# Mutating a nanobody against ribosomal protein L30e

The target was the archaeal 50S ribosomal protein L30e: MPIRLTRFHTPEERAVIERISQEVSVVKETGEIVYGAESTIQALQTETAQIVLITRYGKREIINKLKYLCKLSDTPFFMFPGDVRELGEACDRSHGISALAVLNPGSSDILKLNQGEDIESR

The starting binder was a nanobody, numbered sequentially rather than by an antibody scheme: EVQLVESGGGLVQAGGSLRLSCVASGITQPLALAAWYRQPPGNERDWVATIFAGTKYYADSVKGRFTVSRDNAKNTLYLQMNSLEPEDTATYYCWDFNYMIWGQGTLVTVSS

Predicted starting complex, target first:
């Protein structure tokens, strides 16, 4: 699934974006995601989110609130290195997305994004 | 409050080795997407190496000489620097992409 990039990205940023797009695609087919800042906040407040993705180019207030809620609920988060349009395209959606919550990873490795050297390359 | 603190810098002869450490405190998850940058005297901050999901990326100028790694049990990111050259002289910084923070830096000076 090719992602149209609207910003300059370093090679490692592109690799991260592409890997996230791959994992989100698997979650969409075999798991459960909610999209958008409000739905993500709700998922964090009800403790149903297993990992949260947040754009690094969104509003700082929203980013800080989401990171705070993740800390309070011991929910992992990952800062997506693209803008709202690029995250939306990674999710195969027609509009920008500032954040999403994965409720069920399905058969994806999305929960491994924040685990470091324990994750093998695909 | 999340903090990154670099250490291990110093004066080393060309051809020598150093291992830099970046210790994270106040974190709630491992440093899954993190990088080393360096700033040579009088120059801009340059990318050195990145570690993501078990994959490691290096700038061309350091490939084969530098190795990035991490120890999640110690919340520490490492940069092993071998075959150091005078051009490697810089203040080295760690950066975490998820917490969006820099360390304060550690100075490496490589003499000929």
């Amino acid at each position: 699934m090719p992602i149209r990039l609207t910003r300059f990205h370093t090679p490692e940023e592109r690799a991260v974006i592409e890997r996230i797009s791959q994992e989100v695609s698997v979650v969409k087919e075999t798991g459960e995601i909610v999209y958008g800042a409000e739905s993500t906040i709700q998922a964090l407040q009800t403790e149903t989110a297993q990992i949260v993705l947040i754009t690094r180019y969104g509003k700082r207030e929203i980013i800080n609130k989401l990171k705070y809620l993740c800390k309070l609920s011991d929910t992992p988060f990952f800062m997506f290195p693209g803008d709202v349009r690029e995250l939306g395209e990674a999710c195969d959606r027609s509009h920008g997305i500032s954040a999403l919550a994965v409720l069920n990873p399905g058969s994806s490795d999305i929960l491994k994004l924040n685990q470091g050297e324990d994750i093998e390359s695909r | 409050e999340v903090q990154l603190v670099e250490s291990g810098g110093g004066l080393v002869q060309a051809g020598g080795s150093l291992r830099l450490s970046c210790v994270a405190s106040g974190i709630t998850q491992p440093l899954a997407l993190a990088a080393w940058y360096r700033q040579p005297p009088g120059n801009e901050r340059d990318w050195v190496a990145t570690i993501f999901a078990g994959t490691k990326y290096y700038a061309d100028s350091v490939k084969g000489r530098f190795t990035v790694s991490r120890d999640n049990a110690k919340n520490t990111l490492y940069l092993q620097m071998n075959s150091l050259e005078p051009e490697d002289t810089a203040t080295y910084y760690c950066w975490d992409f998820n917490y969006m923070i820099w360390g304060q830096g550690t100075l490496v000076t490589v003499s000929s």

The structures and binding effects described here, however plausible, were computed and not measured.

## Round 1: N98M

N98, in the binder's CDR3, lay against target F78 and M79. It hydrogen-bonded to the backbone of M79, while its own backbone bonded to target K67.

With methionine there, the design was far less likely to bind, by the model, and the starting sequence remained the working design. No reliable pose emerged. Methionine lacks asparagine's amide, so losing the bond to the target's strand was a plausible cause.

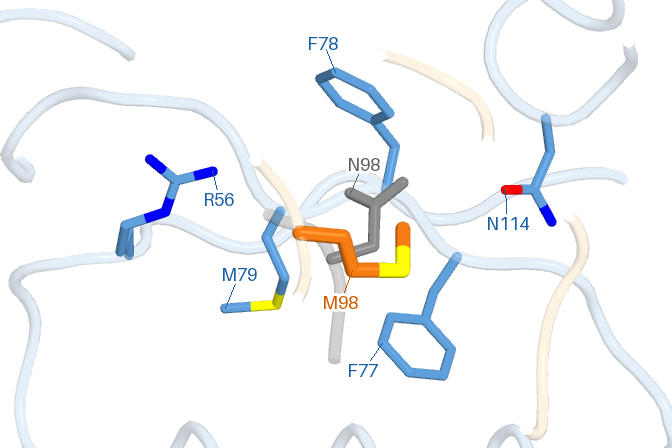
N98M near target F77, F78 and M79, with the old side chain gray, the new one orange and target residues blue. Throughout, dashed lines are the polar contacts of just the one model drawn; the text counts only contacts that most of the models share.

## Round 2: F97Y

The neighboring CDR3 residue, F97, only grazed target E13 and M79.

Tyrosine came out ahead in the prediction, and F97Y entered the working design. Y97 hydrogen-bonded to target E12, although binder Q29 lost its bond to target N114. The added hydroxyl probably let a little-used ring reach a carboxylate, a good hydrogen-bond acceptor.

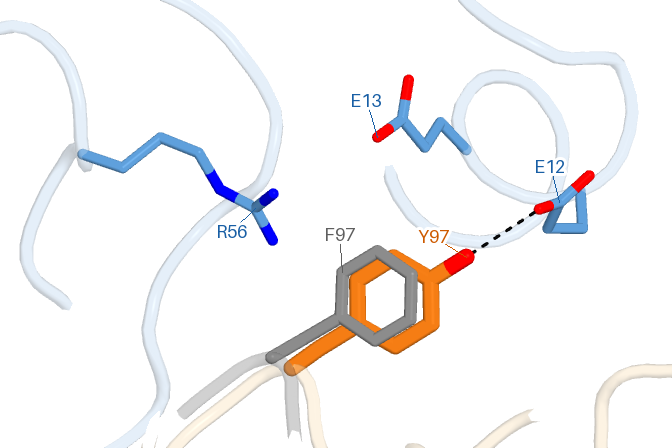
F97Y with target E12, E13 and R56.

## Round 3: P30N/L33S/G54V/N98T

In CDR1, P30 rested on target Q115, and L33 on target V16 and F78. G54 in CDR2 skimmed the target's G116–D118 loop, while N98 held F78 and the M79 backbone.

The combination fell far behind in the prediction and was dropped. The model could not place it with confidence. Serine removed hydrophobic bulk and threonine removed the amide at 98, either of which could have hurt, but the mutations could not be judged separately.

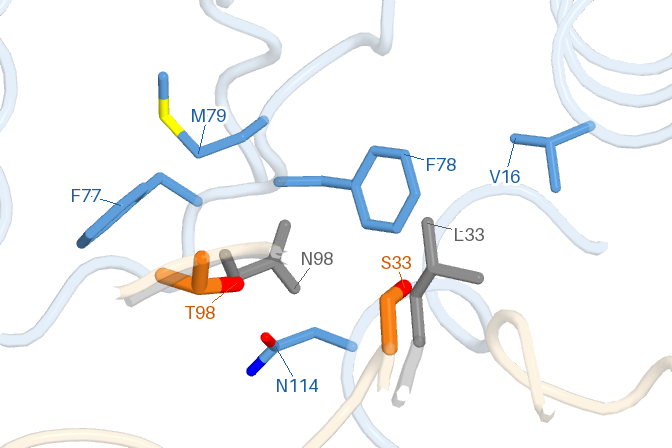
N98T and L33S with target V16, F77, F78 and M79.

## Round 4: P30Y/A53F/Y57S/Y97I

Binder P30 touched target Q115, and A53 in CDR2 touched L113. Y57, also in CDR2, covered E12 and A15 on a target helix, and Y97 bonded to E12.

By the model, this variant was much less likely to bind, and none of it was kept. It had no dependable pose to inspect. Adding rings at 30 and 53 might have crowded the interface, while removing both tyrosines might have loosened the hold on E12.

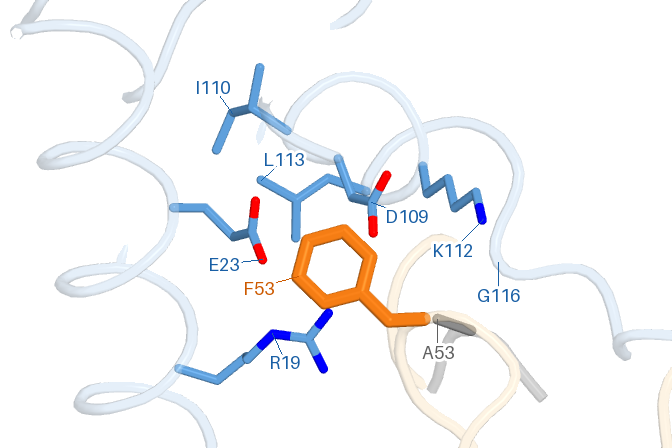
A53F amid target R19, K112, L113 and G116.

## Round 5: Y97I

Here isoleucine alone replaced the binder tyrosine that hydrogen-bonded to target E12.

It came out behind in the prediction, so Y97 stayed. The binder shifted, and I97 settled against target F78, M79 and P81. Binder Q29 regained its bond to N114, A32 reached F78 and K56 formed a salt bridge with target D118, while P30 left Q115. These gains apparently did not repay the lost bond and altered pose. Tyrosine had now outdone both phenylalanine and isoleucine, which pointed to its hydroxyl.

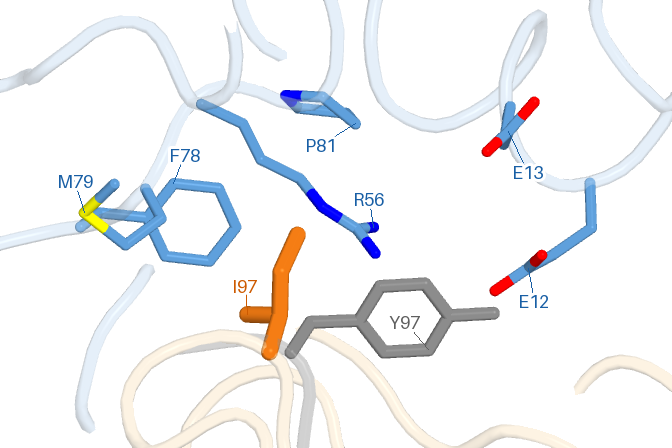
Y97I with target E12, F78, M79 and P81.

## Round 6: Y99L

Y99 in CDR3 leaned on F77, an aromatic residue on the target's strand.

The leucine variant was less likely to bind, by the model, and was set aside. L99 lost F77 and merely brushed target K67. Elsewhere, binder M100 gained target M79, and A53 traded target L113 for I119. Leucine is hydrophobic but shorter and not flat, so it probably could not reproduce the contact between rings.

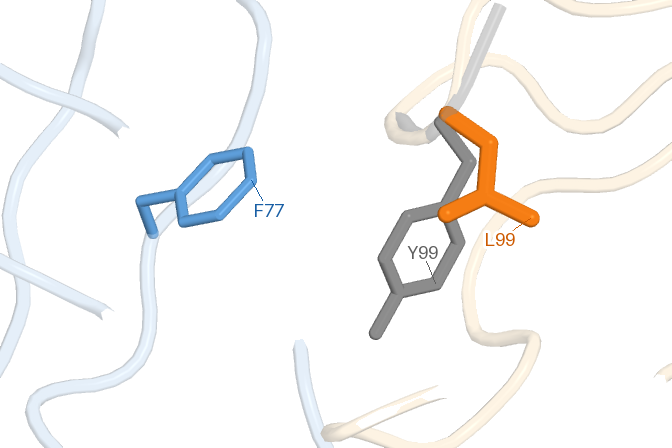
Y99L beside target F77.

## Round 7: Y57M

Binder Y57 lay across E12 and A15 of the target helix.

Methionine left the design behind in the prediction, and tyrosine was retained. M57 touched the same target residues, so the contacts did not explain the loss. A rigid ring may simply cover this surface better than a flexible chain.

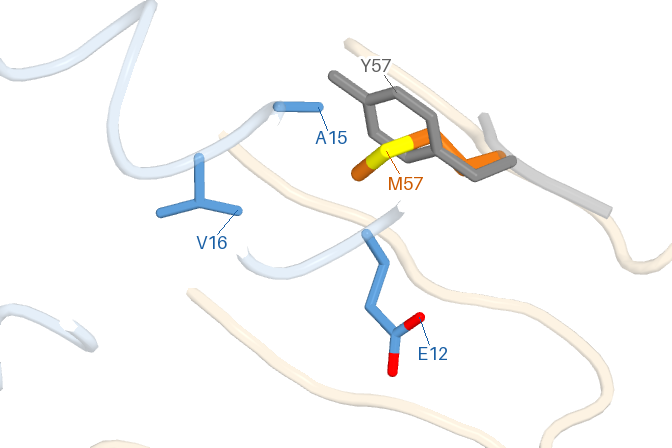
Y57M with target E12, A15 and V16.

## Round 8: N98Y

This mutation put a large ring where binder N98 met target F78 and bonded to the M79 backbone.

The model made binding far less likely, and the working design was unchanged. Again no trustworthy pose was found. Tyrosine can form hydrogen bonds, but its hydroxyl lies much farther out than asparagine's amide. Together with the methionine and threonine variants, this suggested that the site needed a short polar group with just the right geometry.

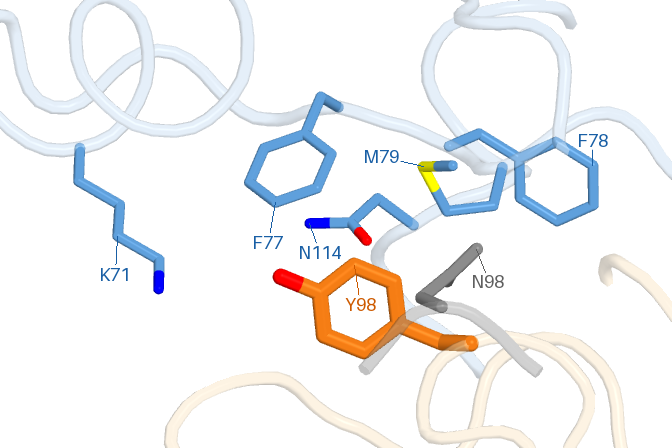
N98Y near target F77, F78 and M79.

## Round 9: A53N

The small side chain of binder A53 sat against target L113.

Asparagine came out about level in the prediction and was not adopted. N53 bonded to the backbones of target G116 and E117 and lay against them and I119. Binder Q29 gained a bond and packing with N114, but F52 lost target R19 and L113. The new polar contacts seemed to be offset by the lost packing.

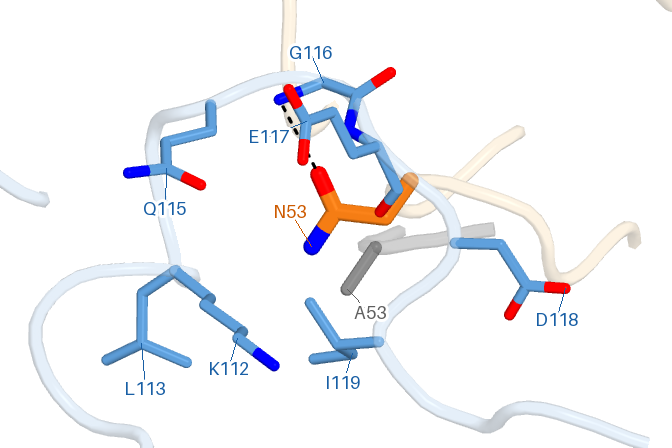
A53N with target L113, G116, E117 and I119.

## Round 10: M100E

M100, in CDR3, made only glancing contact with target M79.

With glutamate, the design was more likely to bind, by the model, and M100E joined F97Y in the working design. E100 formed salt bridges with target R60 and K67. The likely explanation was that a nearly idle side chain had become a negative charge within reach of a positive patch.

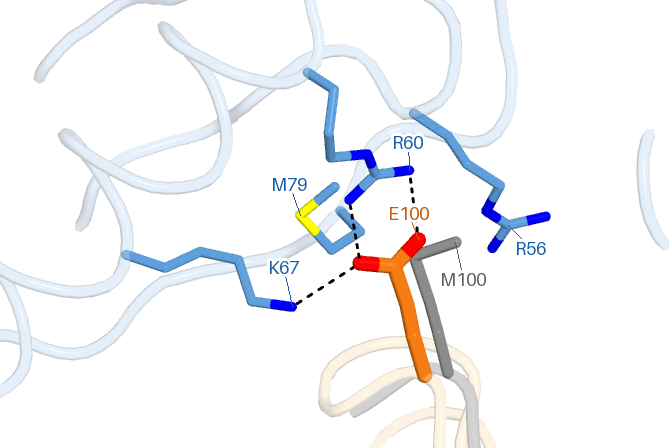
M100E with target R56, R60, K67 and M79.

## Round 11: G54S

Binder G54 lay at the fringe of target E117, D118 and I119.

Serine left the design about as likely to bind, by the model, and glycine was kept. S54 found no lasting partner. Binder Q29 picked up its bond to target N114, while A53 lost L113. The position seemed to tolerate a small side chain without benefiting from it.

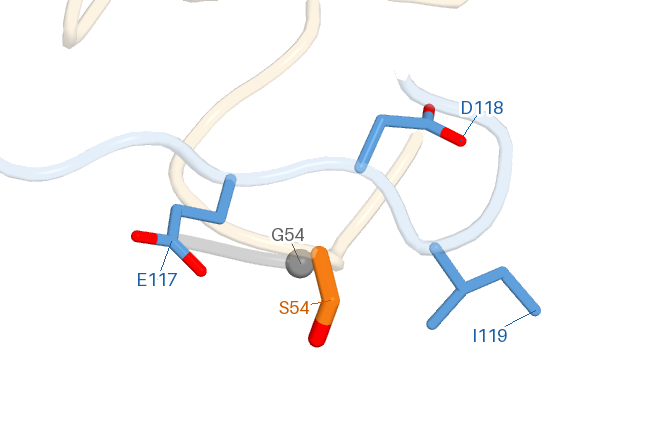
G54S near target E117, D118 and I119.

## Round 12: T28N/T50K/G54S/Y57A

T28 in CDR1 was in faint contact with target D74, as G54 was with the E117–I119 loop. T50 in CDR2 pressed on target E12, and Y57 on E12 and A15.

This set finished far behind in the prediction and was discarded. N28 did bond to D74, and K50 made a salt bridge with E12, but A57 hardly reached E12 and S54 only skirted the loop. The pose moved: binder L33 lost target V16, framework W47 lost E12, P30 slid from Q115 to N114, and F52 gained E12 and E13.

G54S had been neutral alone, so suspicion fell on the others, perhaps the removal of the ring at 57. Attractive new polar bonds did not rescue a rearranged interface.

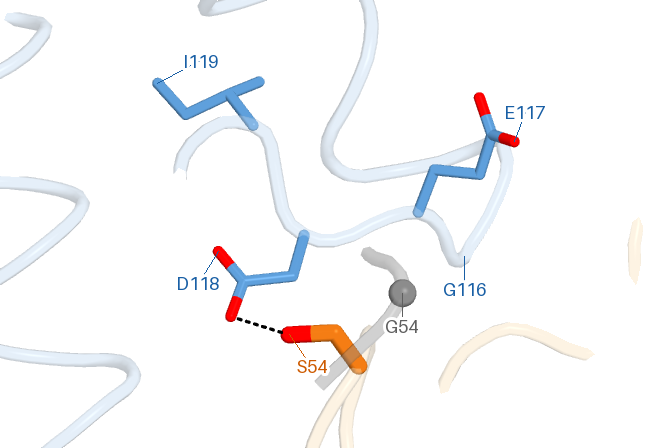
G54S with target G116, E117, D118 and I119.

## Round 13: L33G/F52P/G54S/Y57R

Binder L33 contacted target V16 and F78, and F52 in CDR2 spanned V16, R19, I20, F78 and L113. G54 was peripheral, and Y57 covered E12 and A15.

Binding became far less likely, by the model, so the working design stood. The variant had no convincing placement. Glycine and proline stripped away much of the hydrophobic surface facing V16 and F78 and could also have distorted the loops, though no single mutation could be blamed.

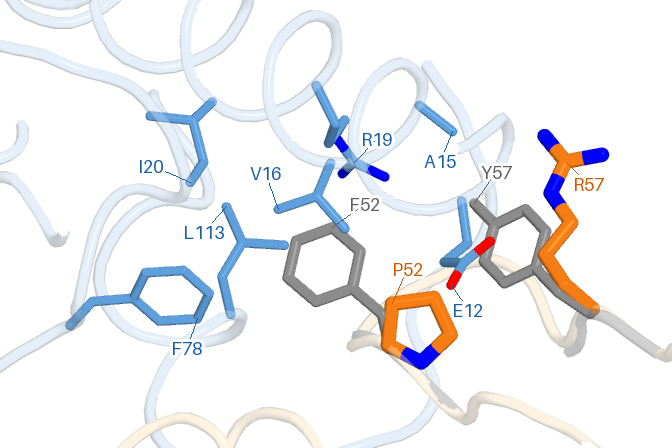
F52P and Y57R, overlaid on the earlier design's pose, with target E12, A15, V16, R19, F78 and L113.

## Round 14: A32T/L33F/A53L/Y57F

In CDR1, A32 touched target N114, and L33 touched V16 and F78. In CDR2, A53 met target L113, and Y57 met E12 and A15.

Together the mutations came out ahead in the prediction, and all four passed into the working design. T32 lay against L113 and N114 and bonded to the L113 backbone. F33, L53 and F57 kept their predecessors' partners, and binder P30 gained N114. Framework R70 lost target G116, N72 lost its bond to the Q115 backbone, and Y97 lost a contact with target R56.

Fuller hydrophobic packing and the new backbone bond might both have helped, but the credit belonged to the group.

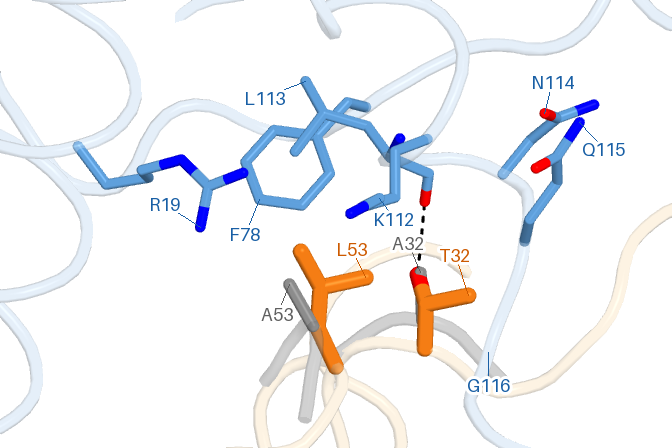
A32T and A53L with target F78, L113 and N114.

## Round 15: P30L

Binder P30 now nestled against target N114 and Q115.

Leucine put the design far behind in the prediction, and proline stayed. L30 had no stable contact, and the binder changed pose. Q29 lost both its packing and its backbone bond with target F77, and T32 no longer pressed on L113, while Y97 and E100 engaged target R56. Proline restricts the backbone, so it probably held CDR1 in a shape that positioned its neighbors. That would also fit the earlier variants carrying asparagine or tyrosine here.

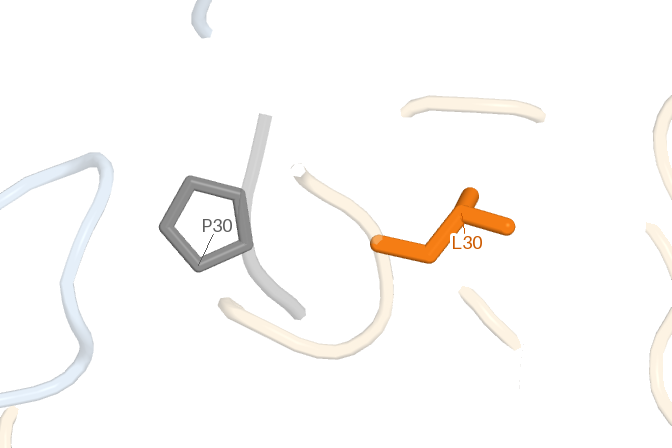
P30L, with the earlier binder overlaid on the variant's pose and no target residue near enough to draw.

## Round 16: P30Y/T32M/L53Q/Y99E

Binder P30 contacted target N114 and Q115, and T32 held L113 and N114. L53 also rested on L113, and Y99 on F77.

The variant was much less likely to bind, by the model, and was not carried forward. In a shifted pose, Y30 had no steady partner and M32 made only light contact. Q53 bonded to the backbones of target K112, E117 and I119, E99 paired with target K71, and binder T55 bonded to target R19. However, Q29 lost F77 and F52 lost R19. Replacing P30 or Y99 had each been costly alone, so both were plausible contributors.

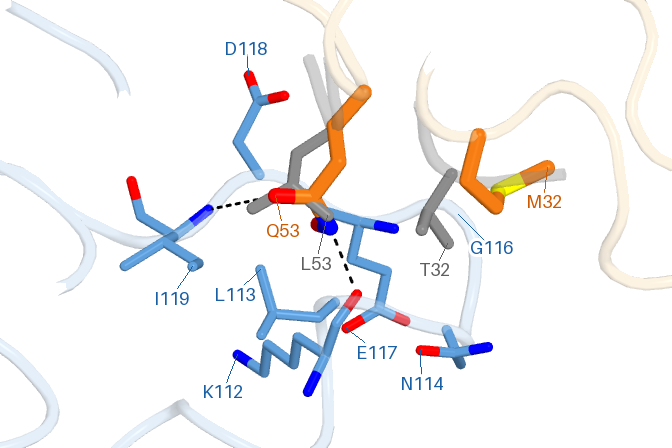
L53Q and T32M with target K112, L113, N114, E117 and I119.

## What the predictions favored

The best design, A32T/L33F/A53L/Y57F/F97Y/M100E, came out far ahead of the start in the prediction, with a confidently modelled interface: EVQLVESGGGLVQAGGSLRLSCVASGITQPLTFAAWYRQPPGNERDWVATIFLGTKFYADSVKGRFTVSRDNAKNTLYLQMNSLEPEDTATYYCWDYNYEIWGQGTLVTVSS

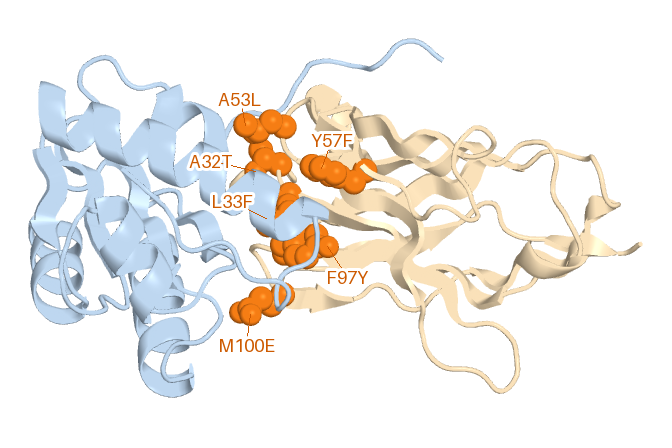
The whole final complex, with the target pale blue, the binder pale orange and the side chains that differ from the start as orange spheres.

The predictions favored hydrophobic cover over target V16, F78 and L113, supplied by binder F33, F52 and L53. On the target helix, they favored a ring at binder position 57 over E12 and A15, with framework W47 also against E12. Only position 57 among these was shown to prefer a ring by a single mutation, while F33, L53 and T32 were adopted as part of a group.

Along the target's F77–M79 strand, the model preferred an aromatic residue at 99 and asparagine at 98, with Q29 bonding to the F77 backbone. In CDR1 it favored proline at 30 and accommodated threonine at 32 against target L113 and N114. An acid at 100 suited target R60 and K67. Tyrosine was preferred at 97, although its bond to E12 was not among the final design's main contacts. At the rim, binder K56 paired with target E120 and N72 bonded to the G116 backbone, while binder R19 remained near the like-charged target R122.

The predictions argued against replacing P30 or N98, removing the rings at 57, 97 or 99, or trading established packing for extra polar bonds. They favored keeping that core in place and giving underused side chains a complementary partner on the target.